# Fitting an antibody to an acidic edge of a TusA family sulfurtransferase

An acidic loop running into a leucine-bearing strand poses a mixed chemical problem: a binder must compensate carboxylates and backbone groups for lost water while covering the greasy side chains beside them. Here that surface belonged to a TusA family sulfurtransferase from Maribrevibacterium harenarium, and the binder was an antibody Fv. All structures and binding effects below were predicted, not measured.

Target sequence: MVMLQTELEYDLLVDAREDRCPMPLLKAKLALAKCQPGQIICLMATDEGSLQDVPRYLDMVSHRLLEQAMVEDCCYFLIEKGVA

Starting Fv: VH: DVQLQESGPSLVKPSQTLSLTCSVTGDSVTSKGWSWIRKFPGNRLEYMGYVFKSGRTKYNPSLKSRISITRDTSKNQYYLDLNSVTTEDTATYYCANYQGQYWGQGTLVTVSA VL: DIVLTQSPATLSVTPGNSVSLSCRASQSVDDALHWYQQKSHESPRLLIKAASTRDSGIPSRFSGSGSGTDFTLSINSVETEDFGMYFCQQYQMVPFTFGGGTKLEIK

Structure prediction before any mutation:
């Protein structure tokens, strides 16, 4: 439901629901670059490739995946900006 | 069905703390996120802050350190404390769930000497 | 903060006619925009979620459209119970903000 993303703790919502790989991850990277450590983005993506790419990327960087959920074909990723 | 009800003083003096209570029925206060919103004279609405299901809070920077939102799971309530009020804090105060589906009836709080 | 500008400030309409209310954002909010109705002496009522999705129980004469910076609430065949204030609200970025409102009144 659209309403679930408004219940999530975030500072900035990043809508990539109409994008295909690699654009959802690129949008998330750009948003995180603008954040201060501790700020949280909520990434919305529908592309199946992004279900794999986003967690894989986060394993390689200092940012933290706080939560991942699937609602009605949309995946939500809560990502906390880490310290460099 | 979820219902929200604000309670607290209708008159507060400048420099005091405005304290309001939102009583929640029909759901647990820990099952949803909740917010405080106020409507100034002239119909301007302002989100004051929120408490998430986790218990963490996030406040409008315009209120800086004056605001505190807390909750009490045993009473099924959540609270607003606004410190150091001025006449510019005169408004109708609403409690609402974070999504904006359920609202209290609103309570007018006047700040005057 | 993201500023939402609603126009017109007041819109007079005869029941049965259709109207459109505008909400314009100072920067893109994608589709993260809600519409609320507030009648006199009542609390706000959520009408439209995510720019275009009606909330449960909202009559089909209400519809929302737009994305990015320009949004429209349309009311087809206005009924007497529709008169009151209408607010848009963005949830793209904290702090969430409201528009200044449009008053819908009987002509």
């Amino acid at each position: 439901m659209v309403m679930l993303q408004t219940e999530l703790e975030y500072d900035l919502l990043v809508d990539a629901r109409e994008d295909r790989c690699p654009m959802p991850l690129l949008k998330a990277k750009l948003a995180l670059a603008k954040c201060q450590p501790g700020q949280i983005i909520c990434l919305m993506a529908t592309d199946e490739g992004s279900l794999q790419d986003v967690p894989r990327y986060l394993d390689m960087v200092s940012h933290r995946l706080l939560e991942q959920a699937m609602v009605e074909d949309c995946c939500y990723f809560l990502i906390e900006k880490g310290v460099a | 069905d979820v219902q929200l009800q604000e309670s607290g003083p209708s008159l507060v003096k400048p420099s005091q703390t405005l304290s309001l209570t939102c009583s929640v029925t029909g759901d647990s206060v820990t099952s949803k996120g909740w917010s405080w919103i106020r409507k100034f004279p002239g119909n301007r609405l302002e989100y004051m802050g929120y408490v998430f299901k986790s218990g963490r809070t996030k406040y409008n920077p315009s209120l800086k350190s004056r605001i505190s939102i807390t909750r009490d799971t045993s009473k099924n309530q959540y609270y607003l404390d606004l410190n150091s009020v001025t006449t510019e804090d005169t408004a109708t105060y609403y409690c609402a769930n974070y999504q904006g589906q359920y609202w209290g009836q609103g309570t007018l709080v006047t700040v005057s000497a | 903060d993201i500023v939402l500008t609603q126009s017109p400030a007041t819109l007079s309409v005869t029941p049965g006619n259709s109207v459109s209310l505008s909400c314009r954002a100072s920067q893109s909010v994608d589709d993260a925009l809600h519409w609320y109705q507030q009648k006199s002496h009542e609390s706000p009522r959520l009408l439209i979620k995510a720019a275009s999705t009606r909330d449960s129980g909202i009559p089909s004469r209400f519809s929302g459209s737009g994305s990015g910076t320009d949004f429209t609430l349309s009311i087809n065949s206005v009924e007497t119970e529709d008169f009151g204030m209408y607010f848009c609200q963005q949830y793209q970025m904290v702090p969430f903000t409201f528009g200044g409102g449009t008053k819908l009144e009987i002509k």

Numbering is sequential along each chain. Antibody residues are marked heavy or light, and unmarked residues are the target's. Each design was built on the template, the best Fv up to that point.

## 1. Light Gln92His

Once light Gln92His was introduced, the predicted interaction persisted essentially unaltered. This CDR-L3 position kept its main-chain pairing with Leu13, lost a second hydrogen bond there, and moved its packing from Leu13 to Leu12. The template stayed.

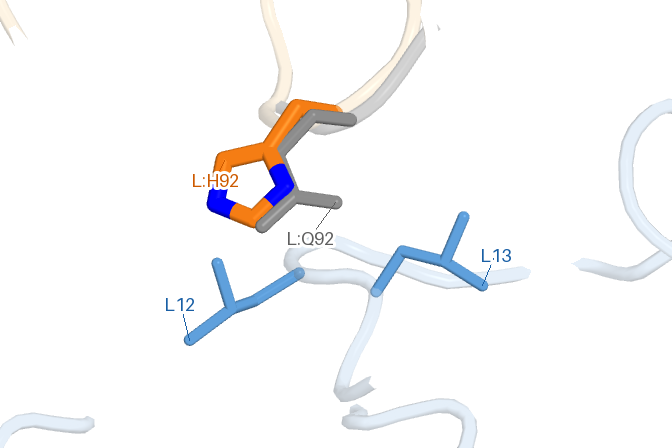
Light Gln92His beside Leu12 and Leu13, with the old side chain gray, the new one orange and target residues blue. Only one of the repeated predictions is pictured each time, with dashes for its possible hydrogen bonds; some don't hold up in repeat predictions, and the text doesn't count them.

## 2. Heavy Phe52Tyr

With heavy Phe52Tyr, the modelled complex was about as tight, and the swap was dropped. Either ring in CDR-H2 lay against Glu9, and the hydroxyl found no partner.

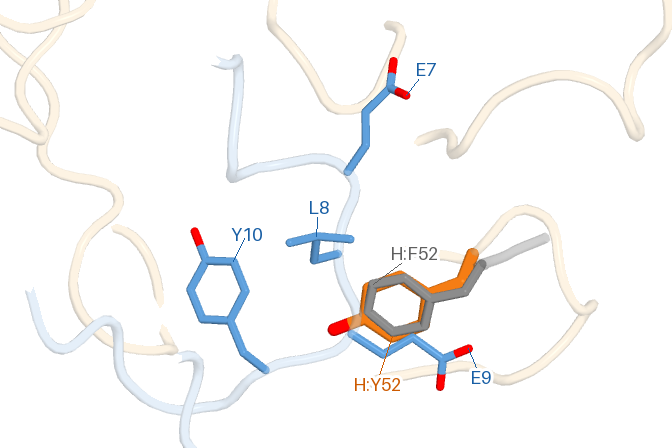
Heavy Phe52Tyr beside Glu7 through Tyr10.

## 3. Heavy Arg56His

Heavy Arg56His was predicted to leave binding about the same, and was not kept. A hydrogen bond replaced the CDR-H2 salt bridge to Glu9 while packing survived, suggesting that a full charge was dispensable here.

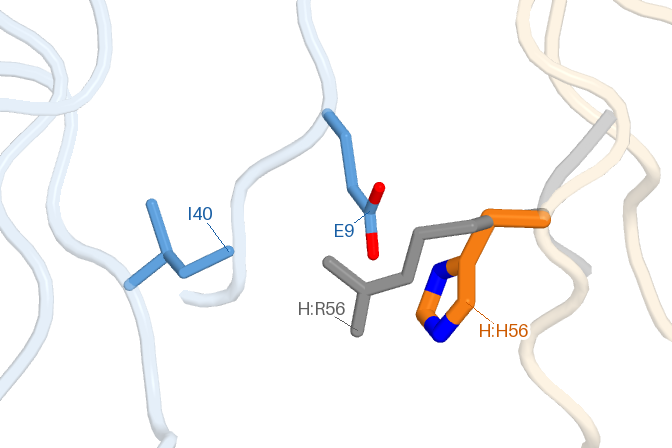
Heavy Arg56His with Glu9 and Ile40.

## 4. Light Lys49Ile + light Gln92His

The Fv with light Lys49Ile + light Gln92His was expected to bind more avidly, and became the template. The framework lysine had only grazed Met1, whereas isoleucine rested against Leu4 in the target's N-terminal helix. The histidine touched Leu12 and preserved the hydrogen bonding to Leu13, while heavy Tyr98 gained a bond to the Leu8 backbone. Since histidine alone had been neutral, the hydrophobic isoleucine probably made the difference, although the two may have cooperated.

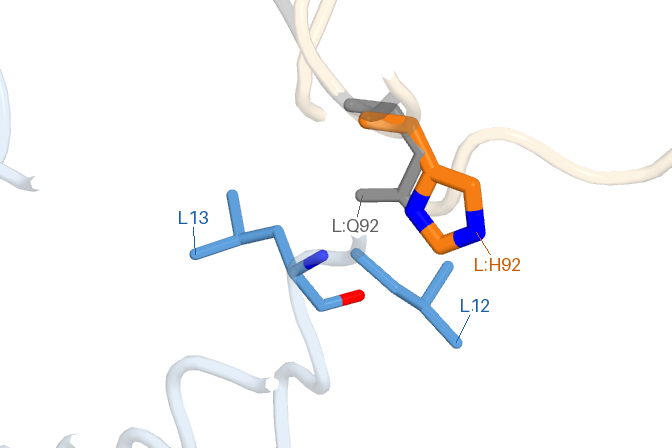
Light Gln92His with Leu12 and Leu13.

## 5. Light His92Phe

The sequence containing light His92Phe bound far more loosely in the model and was discarded. Phenylalanine contacted Leu12 and Leu13 and kept the main-chain pairing, but lost the side-chain hydrogen bond to the Leu13 backbone. That bond had also vanished harmlessly in design 1, so a bulkier, nonpolar ring beside polar backbone may have been the larger problem.

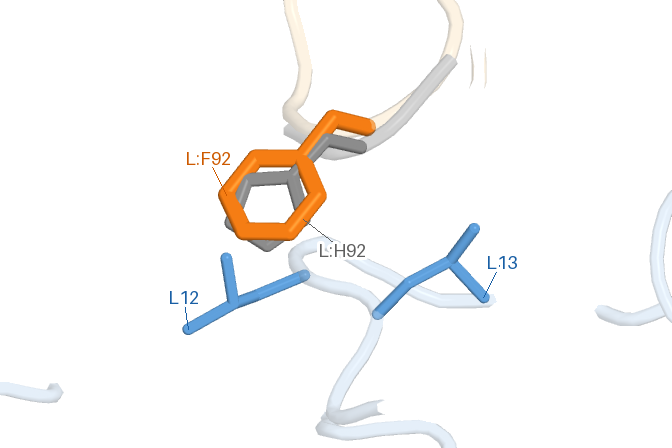
Light His92Phe with Leu12 and Leu13.

## 6. Heavy Arg56Pro + light Asp30Tyr

Predicted binding for heavy Arg56Pro + light Asp30Tyr was worse, so the template stood. Proline gave up the salt bridge and packing with Glu9, while tyrosine in CDR-L1 leaned on Asp15 as aspartate had. New hydrogen bonds from heavy-chain backbone to Glu9 apparently did not compensate, but neither swap could be blamed individually.

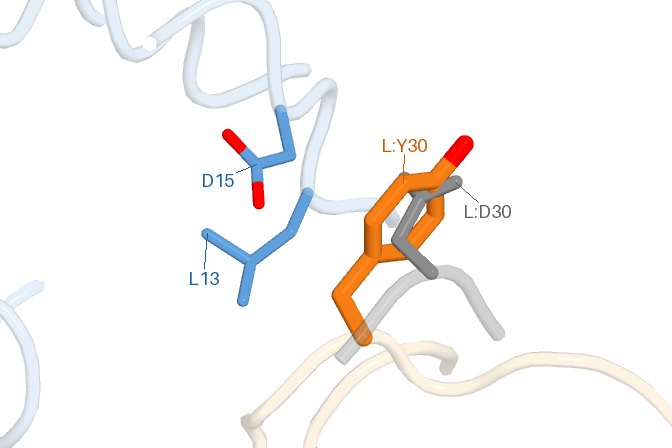
Light Asp30Tyr with Leu13 and Asp15.

## 7. Light Tyr91Leu + light His92Thr

Once light Tyr91Leu + light His92Thr went in, the computed interaction weakened, and both were dropped. The main-chain bonds held, but leucine lost the packing against Leu13, and threonine lost both the Leu12 contact and the side-chain bond to Leu13. Together, the smaller residues probably covered the strand less well.

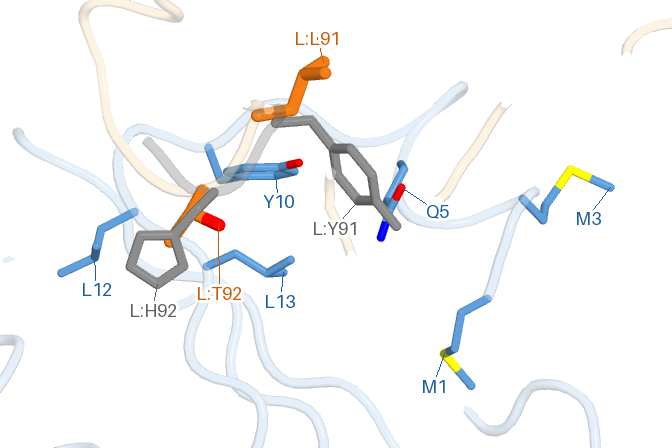
Light Tyr91Leu + light His92Thr with Met1, Met3, Gln5, Tyr10, Leu12 and Leu13.

## 8. Heavy Lys58Arg

When heavy Lys58Arg was introduced, the predicted complex was tighter, and this became the template. Arginine retained the CDR-H2 salt bridge to Asp11, added packing against it, and hydrogen-bonded to the Gly38 backbone. Its broad guanidinium group plausibly served both partners where lysine had served only Asp11.

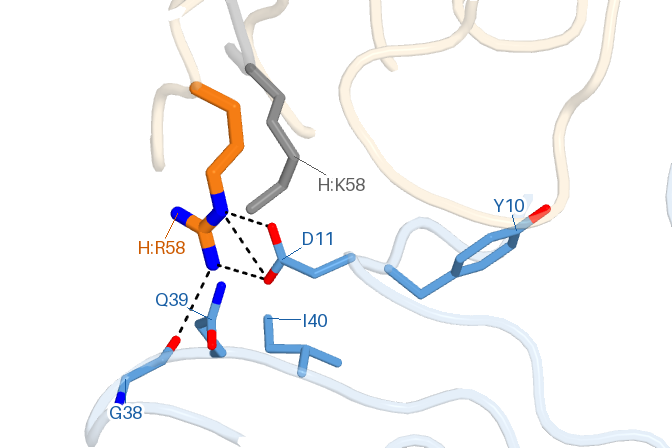
Heavy Lys58Arg with Tyr10, Asp11 and Gly38 through Ile40.

## 9. Heavy Tyr98Leu + light Val94His

Heavy Tyr98Leu + light Val94His was predicted to weaken binding greatly and was rejected. In CDR-H3, tyrosine had lain against Glu9 and bonded to the Tyr10 backbone; leucine touched Thr6 instead. The histidine kept valine's Asp11 contacts and also engaged Tyr10, but the Fv shifted and heavy Arg58 lost Gly38. Either swap could have driven the rearrangement.

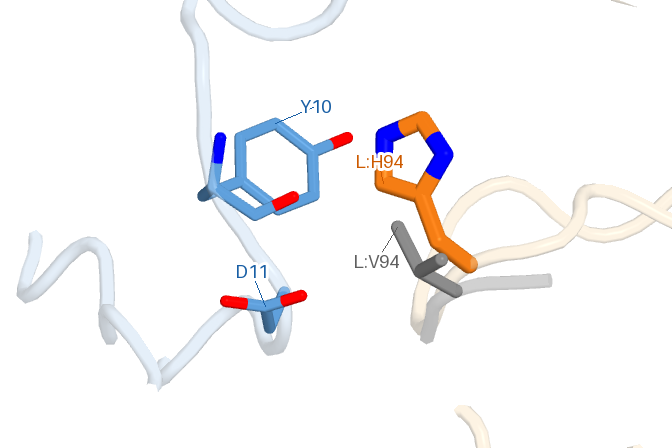
Light Val94His with Tyr10 and Asp11.

## 10. Heavy Lys53His + heavy Gln101Asp

The Fv with heavy Lys53His + heavy Gln101Asp was expected to bind much less avidly than the template, which stayed. Lysine had hydrogen-bonded to the Glu7 backbone and engaged Glu9, whereas histidine merely rested against Glu7. Aspartate abandoned Leu4, as did light Ile49. The pair also made the Fv more negative, plausibly a poor match for this acidic site.

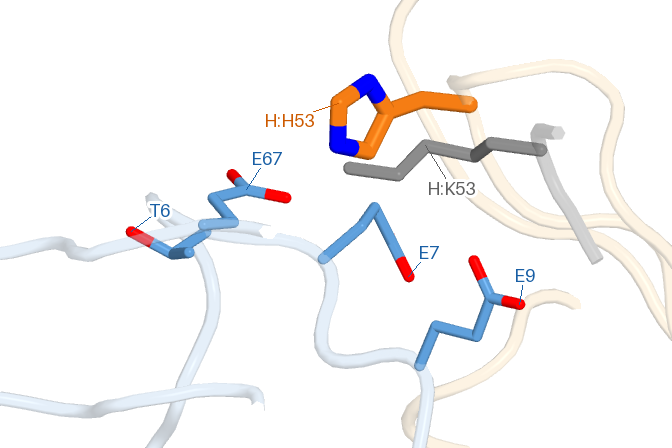
Heavy Lys53His with Thr6, Glu7, Glu9 and Glu67.

## 11. Heavy Phe52His

The sequence containing heavy Phe52His bound much more loosely in the prediction and was set aside. Histidine still touched Glu9 and added a bond to the Glu7 backbone, so its own contacts did not explain the fall. The cost may have been indirect: heavy Gln99 and heavy Gln101 left Leu4, and heavy Lys32 stopped packing against Glu7.

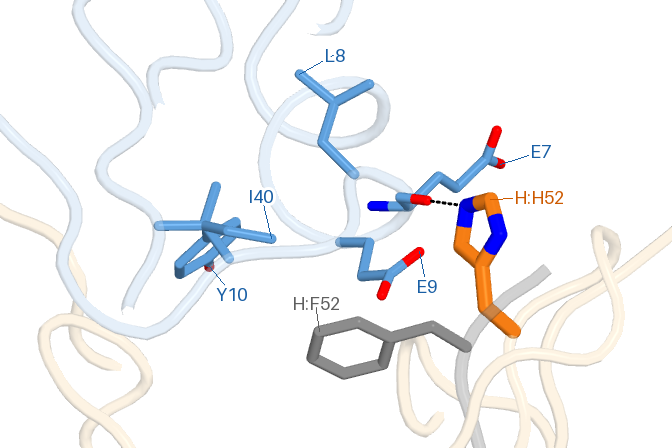
Heavy Phe52His with Glu7 through Tyr10 and Ile40.

## 12. Heavy Tyr98Val

Computed affinity with heavy Tyr98Val fell below the template's, and the swap was dropped. Valine made no lasting target contact, forfeiting the Glu9 packing and the Tyr10 backbone bond. It was probably too short to reach the loop.

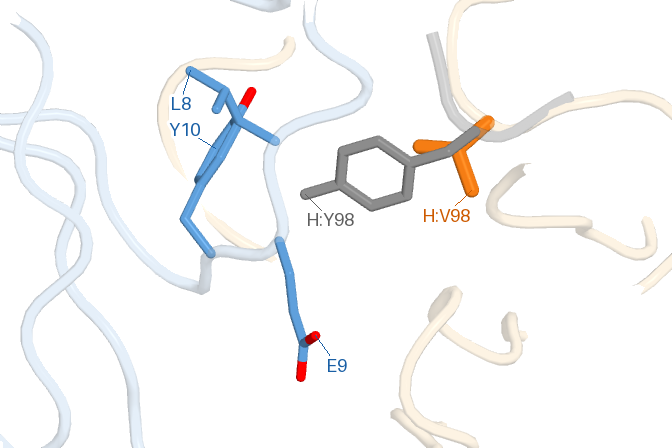
Heavy Tyr98Val with Leu8, Glu9 and Tyr10.

## 13. Heavy Phe52Tyr + light Asp31Leu

Once heavy Phe52Tyr + light Asp31Leu was introduced, the modelled interaction weakened, and neither was kept. Tyrosine reached Leu8 as well as Glu9, leucine lost the CDR-L1 salt bridge to Arg17, and the Fv moved on the target. The tyrosine's earlier neutrality cast suspicion on leucine, though that comparison used a different template.

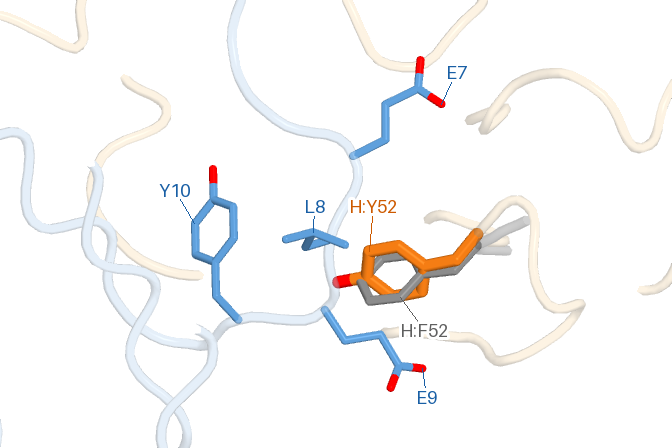
Heavy Phe52Tyr beside Glu7 through Tyr10, with the old Fv superimposed on the new pose.

## 14. Light Asp31Arg

With light Asp31Arg, the predicted complex was scarcely different in strength, so the template remained. Arginine found no stable partner, removing both the attraction to Arg17 and the repulsion from Asp15, which may have cancelled. Elsewhere, gains including a salt bridge from heavy Lys53 to Glu67 accompanied lost packing against Leu4.

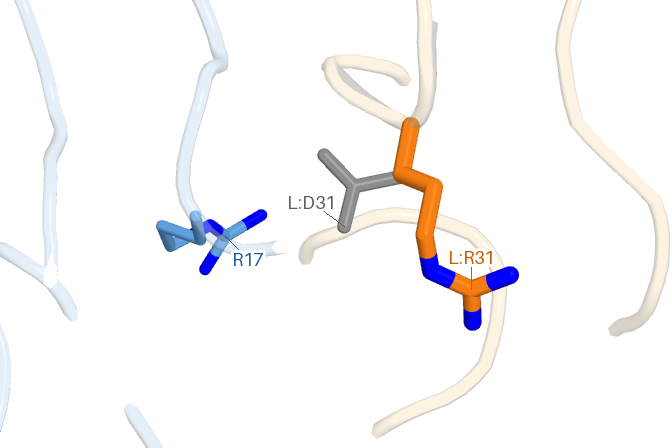
Light Asp31Arg with Arg17.

## 15. Light Tyr91Ile

Light Tyr91Ile was predicted to leave binding roughly unchanged and was not adopted. Isoleucine kept the main-chain bond to Tyr10 and packed against Met3 instead of Leu13, apparently an even hydrophobic trade.

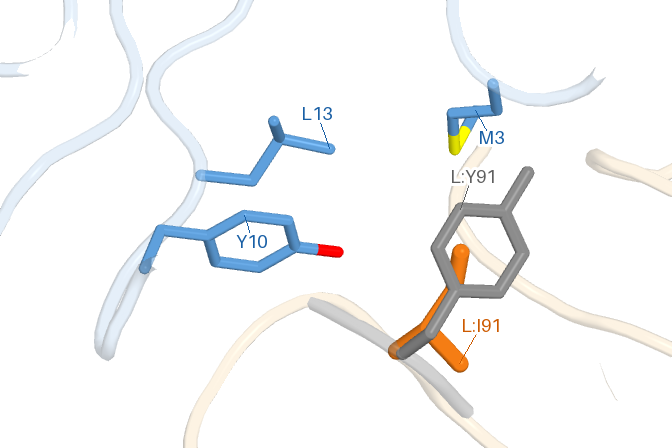
Light Tyr91Ile with Met3, Tyr10 and Leu13.

## 16. Heavy Tyr98Phe

The Fv with heavy Tyr98Phe was expected to bind more avidly and became the template. Phenylalanine lost the bond to the Tyr10 backbone but packed against both Glu9 and Tyr10, while heavy Phe52 gained Ile40. Alongside the valine result, this suggested that the ring mattered more than the hydroxyl.

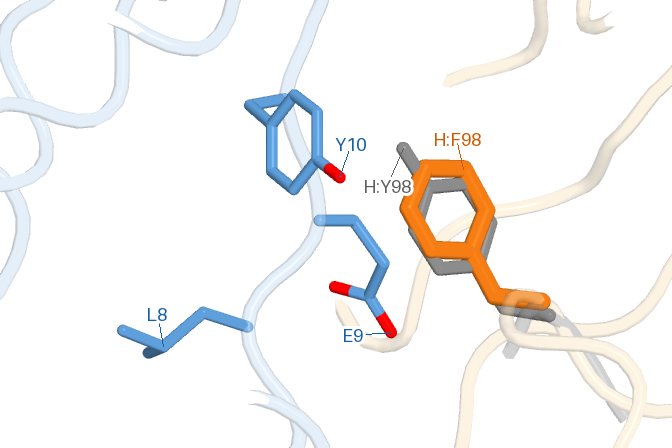
Heavy Tyr98Phe with Leu8, Glu9 and Tyr10.

## 17. Light Asp31Glu + light Tyr91Pro

The sequence containing light Asp31Glu + light Tyr91Pro bound about as tightly in the model, leaving the template in place. Glutamate kept the Arg17 salt bridge but approached acidic Glu18 as well as Asp15. Proline, like isoleucine before it, traded Leu13 for Met3 and preserved the main-chain bond to Tyr10.

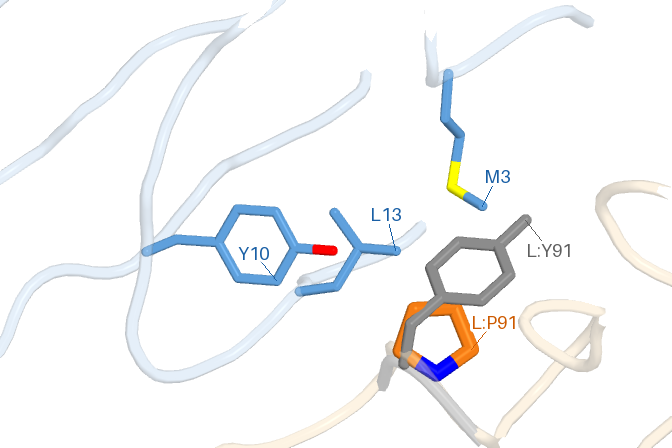
Light Tyr91Pro with Met3, Tyr10 and Leu13.

## 18. Heavy Gly33Lys

Predicted binding for heavy Gly33Lys was far worse, and the swap was rejected. This CDR-H1 glycine had bonded to Glu9 through its backbone. Lysine instead reached the backbone of Thr6, Glu7 and Leu8, while the Fv shifted, heavy Lys32 lost its Glu7 salt bridge and heavy Phe52 lost Ile40. The original arrangement probably had no room for a long side chain.

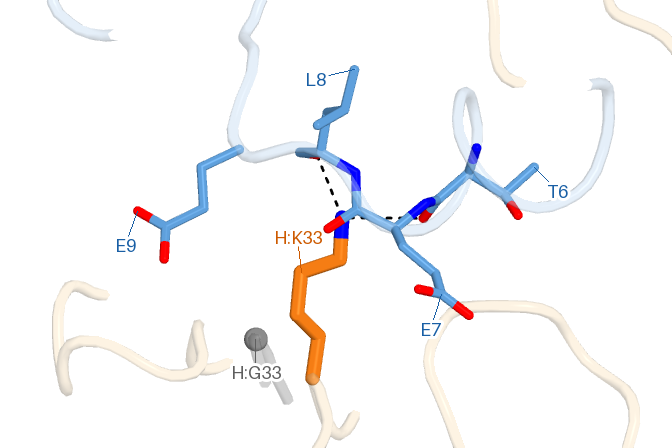
Heavy Gly33Lys with Thr6 through Glu9.

## What the target wanted

The best Fv was design 16, carrying heavy Lys58Arg + heavy Tyr98Phe + light Lys49Ile + light Gln92His. It was predicted to bind far better than the start, with a confidently modelled interface.

Final Fv: VH: DVQLQESGPSLVKPSQTLSLTCSVTGDSVTSKGWSWIRKFPGNRLEYMGYVFKSGRTRYNPSLKSRISITRDTSKNQYYLDLNSVTTEDTATYYCANFQGQYWGQGTLVTVSA VL: DIVLTQSPATLSVTPGNSVSLSCRASQSVDDALHWYQQKSHESPRLLIIAASTRDSGIPSRFSGSGSGTDFTLSINSVETEDFGMYFCQQYHMVPFTFGGGTKLEIK

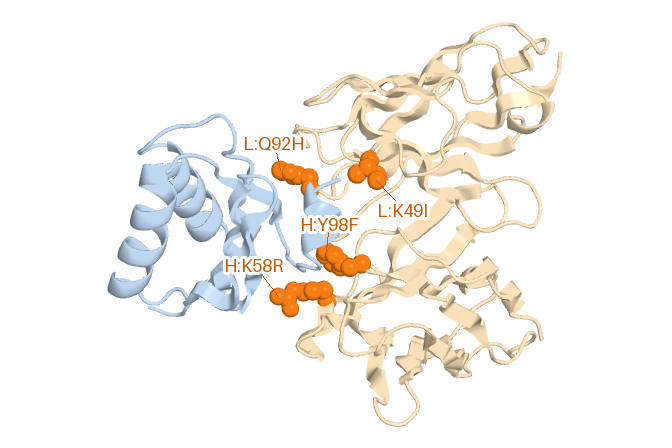
The final complex, with the target pale blue, the Fv pale orange and side chains that differ from the start as orange spheres.

Along the acidic loop, the predictions favored phenylalanine at heavy 98 against Glu9 and Tyr10, arginine at heavy 58 spanning Asp11 and Gly38, a six-membered aromatic ring at heavy 52, and glycine at heavy 33. Toward the strand, they favored preserving the main-chain bonds from light 91, 92 and 94 to Tyr10, Leu13 and Asp11, with histidine or glutamine at light 92. The N-terminal helix appeared to prefer hydrophobic isoleucine at light 49. Heavy 56, light 31 and light 91 tolerated some variation.

The predictions argued against lysine at heavy 33, histidine at heavy 52, valine at heavy 98 and phenylalanine at light 92. Every design that shifted the Fv lost predicted affinity despite making new contacts, so the favored swaps were those that improved the local fit while leaving the antibody seated where it was.